A lysine on a strand of the target, a YcgL domain-containing protein, lay where the heavy and light chains of the starting antibody Fv met, and was contacted by both. Every structure and binding effect described here was predicted by a model, and none should be taken as an experimental result.

Target sequence: MYIFSVTAKTRHDIEGFSKGQEVPFIVYINFKDLYGAEKLCQIFVIKEGFYDVVIEKRKLITEKSLQDQSLVEKDKALQEALKTGYTIQLFSRH

Starting design: VH: QVQLVQSGAEVKKPGASVKVSCKASGYTFTDADIHWVRQAPGQGLEWMGYITPSTGRTKYNEKFKGKATMTSDTSASTAYMELSSLRSDDTAVYYCARTTYTEGYLMDYWGQGTTVTVSS VL: DIVMTQSPSTLSASVGDRVTITCKASQSILFLLAWYQQKPGKAPKLLISDASILQSGVPSRFSGSGSGTEFTLTISSLQPDDFATYFCQQAYILVPTFGQGTKLEIK

Predicted complex (target, then binder):
């Protein structure tokens, strides 16, 4: 699994951001290949109504770390990504 | 063995500018980002921004936009940070630090620091 | 920004003591926390990545634990070389932020 720190511009007004404003995210992608995970990250962010997507940083989460039940139980975004394949978290909303 | 070697200490007057260098060795310079972190006297650590040498892309802490300019020279394996319009509260130690491409914001190796003193 | 709060700010201890330093994040950072050691006049040195992973050359008396919002650095038996300032840092999201530091002093 990869976690990406992403910035992109919103196509529409959303809570906390005006049209064309740069928005920070965290994107979880449940995929083993970095290149493929980056492509999926861009696709999902664009699909959510953003453009000019920039992947700022990337962090590999190993399979060993995902087997830690206390970590998985404490993080809803991680749980969602394990179930659905991805999670997008906006940070300006708290 | 990874090393980041910074330029020497600087003493400046208010209104001047300073350019600090950070020369990297022991790894492929374009495989990692270079961060800049400041530490005012007796204070903690404050992140200023980073540069991605492979693309020249920068990201700044909003506090330092317009104050700091980060550049790199891949042929010299060197990152630079220029501080403009210096004031006495810019007096600090300035560190460079690296993050490898899949380690998020982990700063695994640090330069020795460059002391910048701004005296009126 | 994610606020990192360390406690205590200063800790006095003797050689051989077990000490624990706590770091709290204002929101979940998964396990993406680093610990740094800084001696006077020197750069920070990375001790622990990902909350619990010891860096090469770091003595085994250092350990880290935690996830989510609460993290600890433990030194099981203090040595003279361990008196320094310790910082936590969230390595999860921009803007990377540091705790205020914990100064570990000789009693």
């Amino acid at each position: 699994m990869y976690i990406f720190s992403v910035t992109a511009k919103t196509r529409h007004d959303i809570e906390g951001f005006s049209k064309g404003q740069e928005v920070p995210f965290i994107v979880y992608i449940n995929f083993k290949d970095l290149y493929g995970a980056e492509k999926l990250c861009q696709i999902f962010v664009i699909k959510e109504g953003f453009y000019d997507v920039v992947i700022e940083k990337r962090k590999l989460i190993t399979e060993k770390s995902l087997q830690d039940q206390s970590l998985v139980e404490k993080d809803k975004a991680l749980q969602e990504a394990l179930k659905t394949g991805y999670t997008i978290q906006l940070f300006s909303r708290h | 063995q990874v090393q980041l070697v910074q330029s020497g200490a600087e003493v400046k007057k208010p209104g001047a500018s300073v350019k600090v260098s950070c020369k990297a060795s022991g790894y492929t310079f374009t495989d990692a980002d270079i961060h800049w972190v400041r530490q005012a006297p007796g204070q903690g650590l404050e992140w200023m921004g980073y540069i991605t040498p492979s693309t020249g892309r920068t990201k700044y802490n909003e506090k330092f936009k317009g104050k700091a300019t980060m550049t790199s020279d891949t042929s010299a394996s060197t990152a630079y940070m220029e501080l403009s319009s210096l004031r006495s509260d810019d007096t600090a130690v300035y560190y460079c630090a690296r993050t490898t491409y899949t380690e998020g914001y982990l700063m695994d190796y640090w330069g020795q620091g460059t002391t910048v003193t701004v005296s009126s | 920004d994610i606020v990192m709060t360390q406690s205590p700010s200063t800790l006095s201890a003797s050689v051989g003591d077990r000490v624990t330093i706590t770091c709290k994040a204002s929101q979940s950072i998964l396990f993406l926390l680093a610990w740094y050691q800084q001696k006077p006049g020197k750069a920070p040195k990375l001790l622990i990545s990902d909350a619990s992973i010891l860096q090469s050359g770091v003595p085994s008396r250092f350990s880290g634990s935690g996830s989510g919002t609460e993290f600890t650095l433990t030194i099981s038996s203090l040595q003279p070389d361990d008196f320094a300032t310790y910082f936590c840092q969230q390595a999860y999201i921009l803007v990377p932020t540091f705790g205020q530091g914990t100064k570990l002093e000789i009693k």

Binder residues carry the prefix H: (heavy chain) or L: (light chain), and target residues have none. Numbering is sequential along each chain and follows no antibody scheme.

That lysine, K59, formed salt bridges with H:E103 and L:D50, while L:L32 rested against it. The heavy chain also engaged the neighbouring E56, K57 and R58. The light chain covered I26, Y28 and F91 on the strands and extended to L71 in a helix.

## Variant 1: L:L30Y and L:Y92G

With L:L30Y in CDR-L1 and L:Y92G in CDR-L3, predicted binding was reduced relative to the start. L:Y30 stayed against D75 but exchanged L71 for Y28. L:Y92 had lain against I26 and F91 and hydrogen-bonded to Y28 and Q89, whereas glycine offered only a backbone hydrogen bond to S5. Removal of the ring was a plausible cause, although the swaps were not separated. Neither was kept.

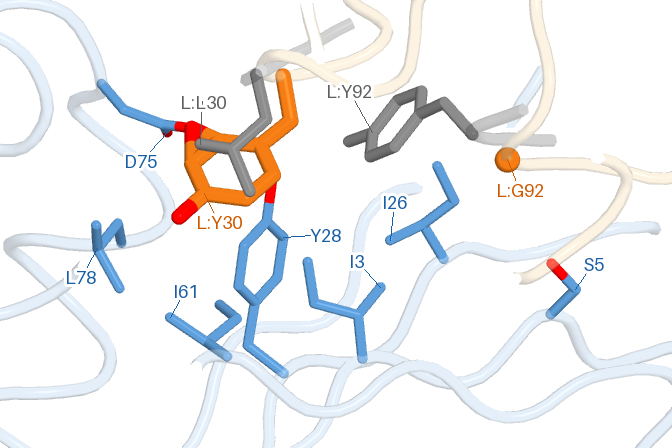
L:L30Y and L:Y92G near I26, Y28 and D75, with old side chains in gray, new ones in orange and target residues in blue. In every panel, a dashed line is a polar contact in that particular model; some don't hold up in repeat predictions, and the text doesn't count them.

## Variant 2: H:K59N and L:L94I

Combining H:K59N in CDR-H2 with L:L94I in CDR-L3 gave a predicted gain. H:K59 had formed salt bridges with E22 and E56; the shorter, neutral asparagine hydrogen-bonded to E56, and H:R57 settled against the same glutamate. L:L94 had only grazed S5, and isoleucine made no consistent contact. These changes did not clearly explain the gain. Both swaps were carried forward into a new best design so far.

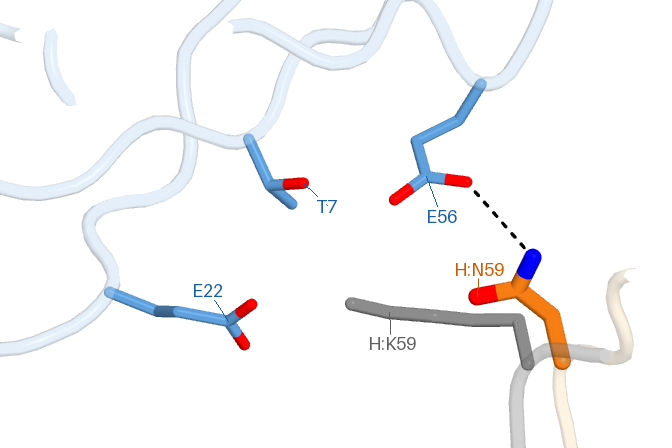
H:K59N beside T7, E22 and E56.

## Variant 3: L:I93Y

The CDR-L3 swap L:I93Y left predicted binding essentially unchanged. Tyrosine preserved the isoleucine's contacts with I26 and F91, reached P24 and F25, and hydrogen-bonded to the P24 backbone. Heavy-chain contacts were both made and lost. The surface evidently had room for a ring but offered no net benefit for it, and isoleucine was retained.

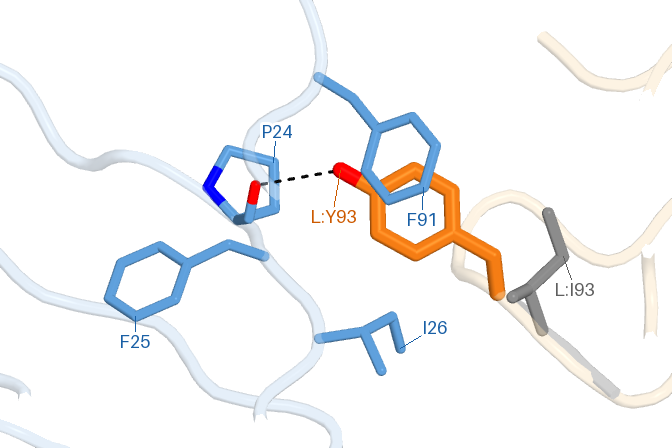
L:I93Y with P24, F25, I26 and F91.

## Variant 4: H:R57Y and H:Y101E

H:R57Y in CDR-H2, together with H:Y101E in CDR-H3, produced a predicted loss. H:Y57 still touched V54 and E56, but a hydrogen bond replaced the arginine's salt bridge to E56. H:E101 only brushed L34 and R58, against which the tyrosine had packed. Either the lost charge pair or the looser packing could have been responsible, and both swaps were dropped.

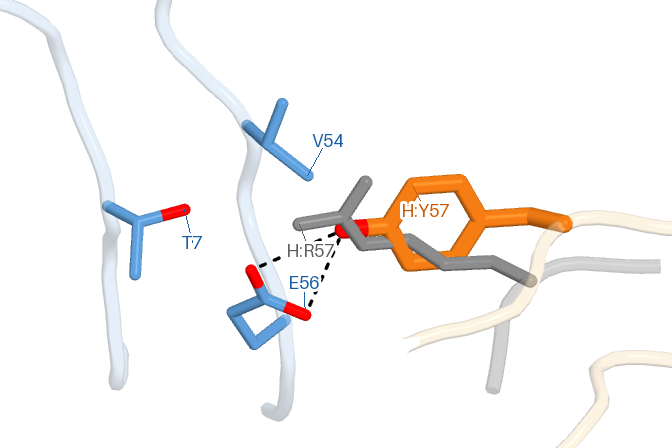
H:R57Y next to T7, V54 and E56.

## Variant 5: L:L30F and L:L32K

When CDR-L1 received L:L30F and L:L32K, predicted binding was greatly reduced. L:L30 had contacted L71 and D75, and L:L32 had lain against K59. The variant could not be placed reliably on the target, so its contacts were unknown. A lysine next to K59 may have been repelled, though a poor fit of the phenylalanine was also possible. Both leucines stayed.

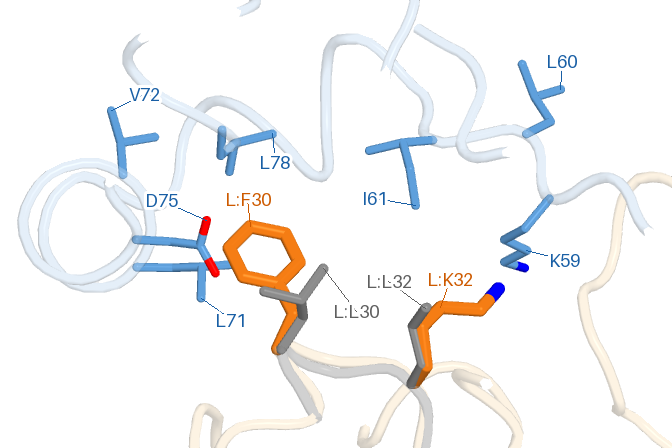
L:L30F and L:L32K laid onto the earlier design's pose, near K59, L71 and D75.

## Variant 6: H:Y105R and L:L32G

The pairing of H:Y105R in CDR-H3 with L:L32G led to a large predicted loss and was discarded. No dependable bound structure emerged. H:Y105 had hydrogen-bonded to S5 and rested on K57, so arginine might have brought like charges together. Glycine, meanwhile, removed the side chain that had supported K59. Their separate effects could not be resolved.

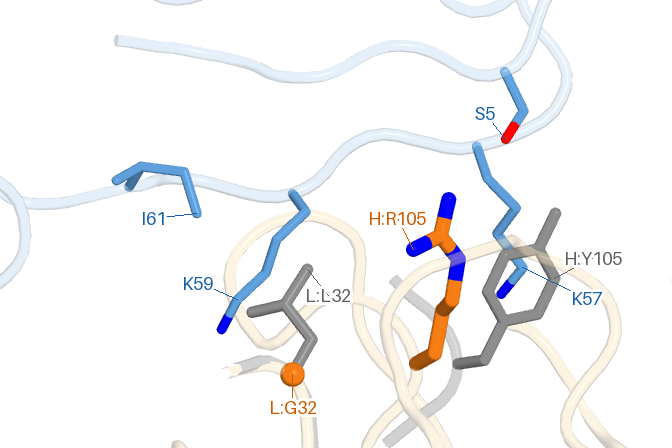
H:Y105R and L:L32G superimposed on the earlier design's pose, with S5, K57 and K59.

## Variant 7: H:T99I and L:D50S

After H:T99I in CDR-H3 and L:D50S in CDR-L2, predicted binding was sharply reduced, and the binder's position was uncertain. Serine could not reproduce the salt bridge between L:D50 and K59. Isoleucine added nonpolar bulk where H:T99 had just reached the charged K57. Either change might have left a target lysine less well accommodated, and neither was adopted.

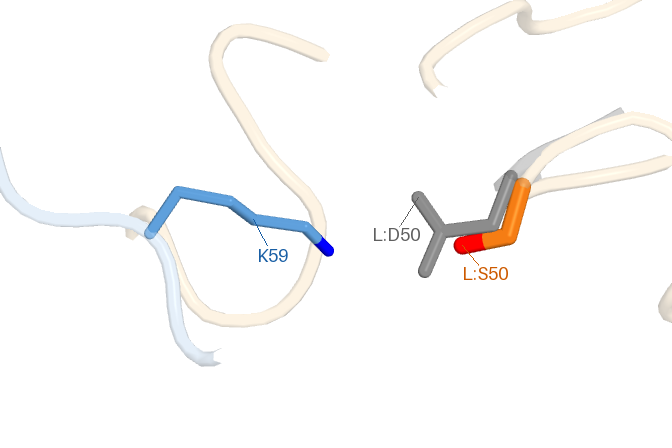
L:D50S placed on the earlier design's pose, beside K59.

## Variant 8: H:G104L

The single CDR-H3 swap H:G104L improved predicted binding. Glycine had hydrogen-bonded to K57 and R58 through its backbone, whereas leucine packed against I3, K57, R58 and K59. Lysine and arginine have long hydrocarbon stems beneath their charged tips, so even a basic stretch can suit a nonpolar side chain, which probably contributed here. Elsewhere, H:R57 gained a salt bridge to E22 and H:E62 reached H94, while H:T102 lost its backbone hydrogen bond to the target's L60. This variant became the best design so far.

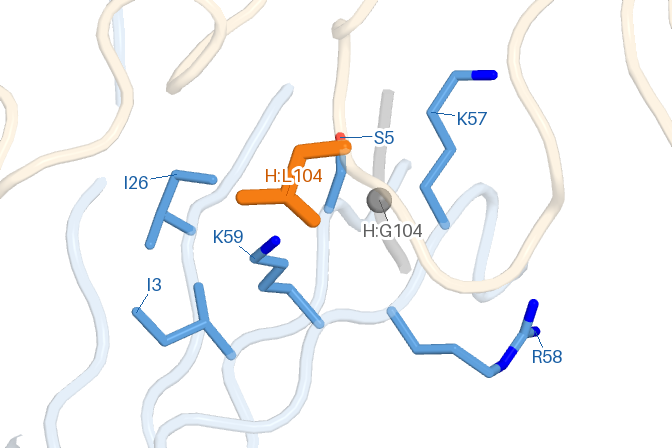
H:G104L among I3, K57, R58 and K59.

## Variant 9: L:Y92L

L:Y92L alone resulted in a predicted loss. Leucine maintained contact with I26 and added I3, but could not form the tyrosine's hydrogen bonds to Y28 and Q89. This suggested that nonpolar packing met only part of the site's needs. Tyrosine remained in place.

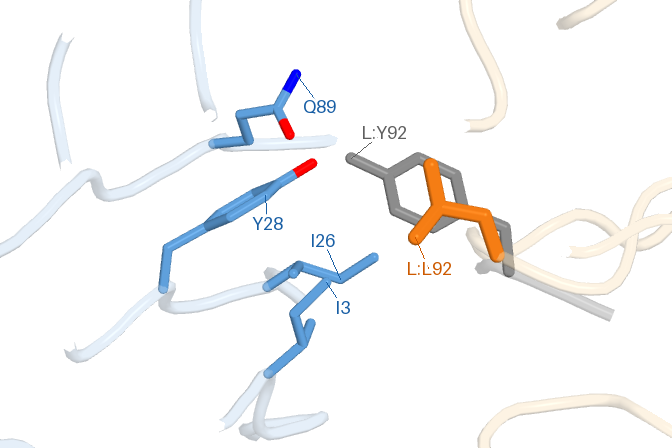
L:Y92L with I3, I26, Y28 and Q89.

## Variant 10: H:N59K and H:Y101K

With H:N59K and H:Y101K, predicted binding was about the same, and neither swap was retained. H:N59 had by then only skimmed T7 and E56, and the restored lysine hydrogen-bonded to T7. H:K101 lost the tyrosine's backbone hydrogen bond to R58, keeping only marginal contact. Unless the effects cancelled, neither position was very selective in this background.

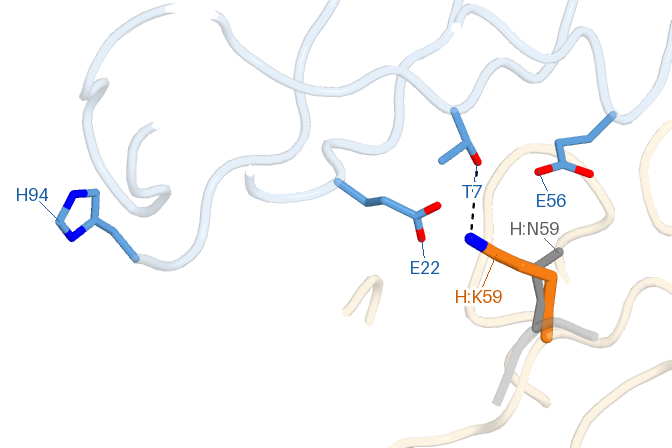
H:N59K near T7, E22, E56 and H94.

## Variant 11: H:E103Q and L:L32W

Introducing H:E103Q in CDR-H3 alongside L:L32W brought a large predicted loss, with no trustworthy arrangement of the complex. Both original residues had engaged K59, the glutamate by a salt bridge and the leucine by packing, and H:E103 had also bonded to the R58 backbone. The variant removed a charge and added a bulky ring at the same lysine, and alone it could not show which mattered. It was set aside.

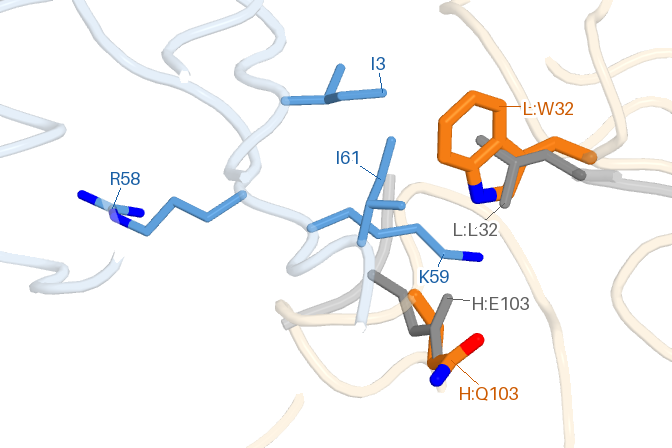
H:E103Q and L:L32W around R58, K59 and I61.

## Variant 12: H:Y105P

Following H:Y105P, predicted binding was much reduced. Tyrosine had hydrogen-bonded to S5 and lain against S5 and K57, while proline held no lasting contact with the target. H:E62 also parted from H94. Proline restricts the backbone and lacks an amide hydrogen, so a change in loop shape may have compounded the missing contacts. The swap was not kept.

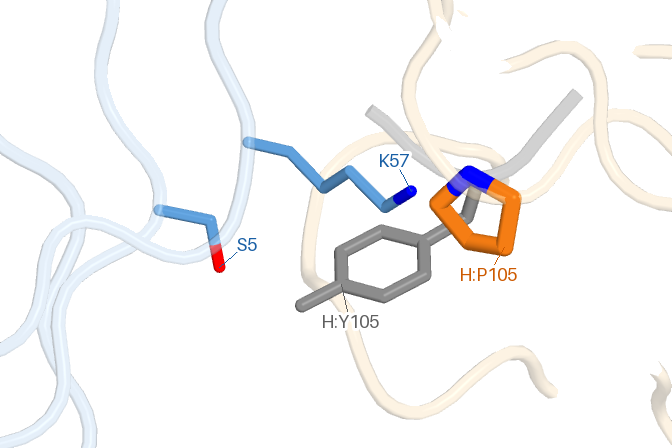
H:Y105P beside S5 and K57.

## Variant 13: H:T99S and H:E103Q

Together, H:T99S and H:E103Q yielded a predicted gain and formed the next best design so far. Serine hydrogen-bonded to K57, which threonine had scarcely touched. Glutamine preserved the backbone bond to R58 and replaced the salt bridge to K59 with a hydrogen bond. H:L104 left I3 but gained a backbone bond to R58, and L:F31 reached K59.

A better polar fit along the strand was a reasonable explanation, though neither swap could be credited alone. Because glutamine was tolerated here, tryptophan became the likelier cause of the loss in variant 11.

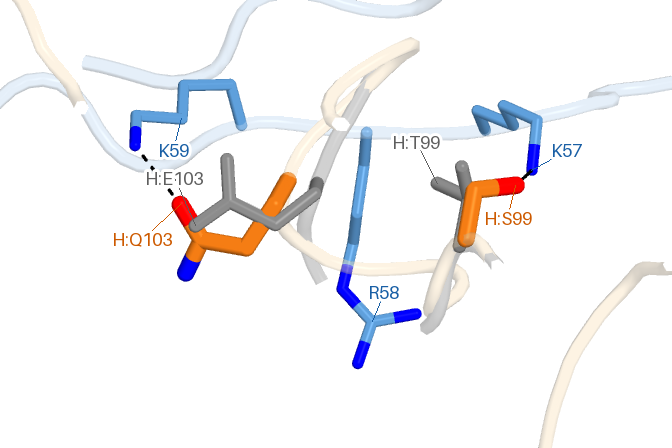
H:T99S and H:E103Q along K57, R58 and K59.

## Variant 14: L:Y92A

For L:Y92A, the predicted loss was large. Alanine still touched I26 and made a backbone hydrogen bond to S5, but the packing against Y28 and the hydrogen bonds to Y28 and Q89 disappeared. The binder shifted, and H:R57 lost E22 and V54, suggesting that the tyrosine helped orient the whole Fv. Glycine had cost less in variant 1, but its different background and accompanying swap prevented a direct comparison. Tyrosine was again retained.

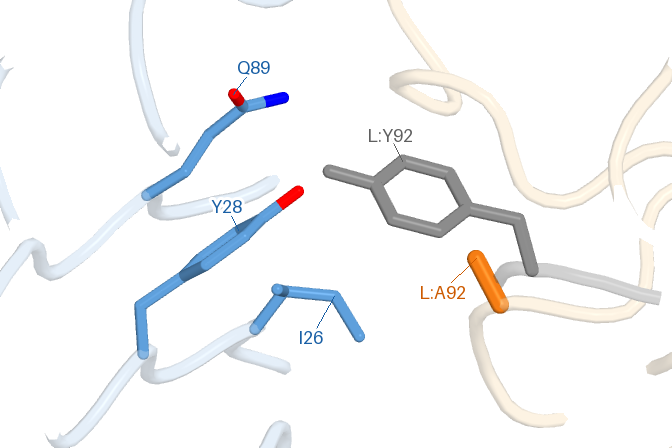
L:Y92A with I26, Y28 and Q89.

## Variant 15: H:Y101R and H:L104Q

The CDR-H3 swaps H:Y101R and H:L104Q strongly reduced predicted binding and were not carried forward. H:R101 kept the backbone bond to R58. H:Q104 still touched K57 and K59 and hydrogen-bonded to the R58 backbone, but no longer packed against that residue, and H:Q103 lost its own bond to it. A polar amide may have suited the hydrocarbon stems less well than leucine, or the added positive charge may have been unfavourable near this basic strand.

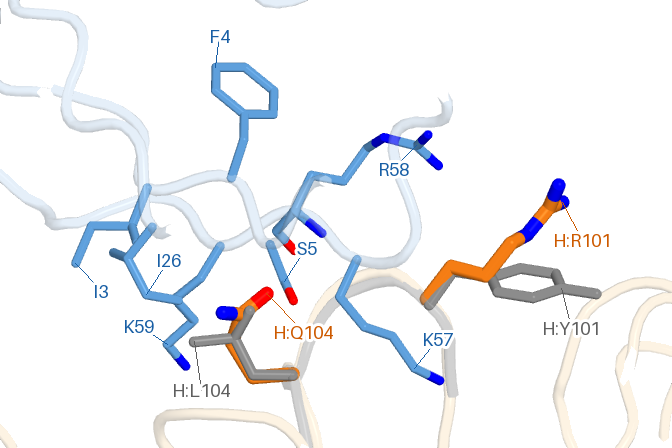
H:Y101R and H:L104Q near I3, K57, R58 and K59.

## Variant 16: H:R57H and H:Y105H

With H:R57H and H:Y105H, predicted binding was reduced. H:H57 stayed against V54 and hydrogen-bonded to E56, but lacked the arginine's salt bridges to E22 and E56. H:H105 preserved the tyrosine's contacts and added a hydrogen bond to K57, while H:S99 lost its bond to that lysine. The missing salt bridges offered the simplest explanation, although they were not tested in isolation. Neither swap was kept.

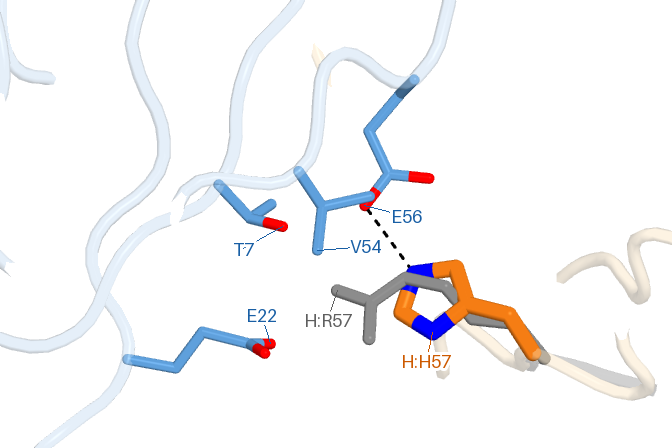
H:R57H beside E22, V54 and E56.

## The resulting design and the target's preferences

Variant 13 was the best design overall, with predicted binding greatly improved over the start. It carried H:K59N, H:T99S, H:E103Q, H:G104L and L:L94I, and its interface was modelled with confidence.

Final design: VH: QVQLVQSGAEVKKPGASVKVSCKASGYTFTDADIHWVRQAPGQGLEWMGYITPSTGRTNYNEKFKGKATMTSDTSASTAYMELSSLRSDDTAVYYCARSTYTQLYLMDYWGQGTTVTVSS VL: DIVMTQSPSTLSASVGDRVTITCKASQSILFLLAWYQQKPGKAPKLLISDASILQSGVPSRFSGSGSGTEFTLTISSLQPDDFATYFCQQAYIIVPTFGQGTKLEIK

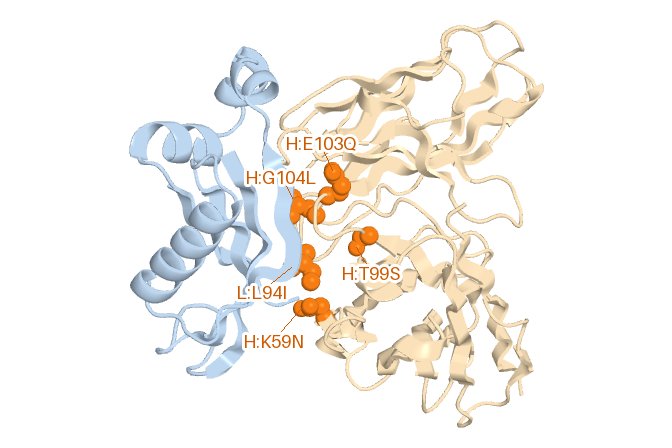
The whole final complex, with the target in pale blue, the binder in pale orange and side chains that differ from the start as orange spheres.

The predictions favoured a binder that met the K57–K59 strand with both polar and nonpolar groups. CDR-H3 hydrogen-bonded to the R58 backbone, H:D33 and H:S99 partnered K57, and L:D50 and H:Q103 partnered K59. Leucines supplied the packing at L:L32 and at H:L104, the site of the only predicted gain traceable to a single swap.

Around this strand, the predictions favoured rings able to hydrogen-bond: L:Y92 against I26, Y28 and Q89, and H:Y105 against S5 and K57. Paired swaps gave less direct support for a long, positive side chain at H:R57, facing E22 and E56, and for leucine at L:L30. L:I93 tolerated an aromatic replacement without benefit.

The changes to avoid most clearly were shrinking L:Y92 and placing proline at H:Y105. Replacing L:L32, removing the charge of L:D50 or H:R57, and making H:L104 polar also accompanied predicted losses, although each was seen only together with another swap.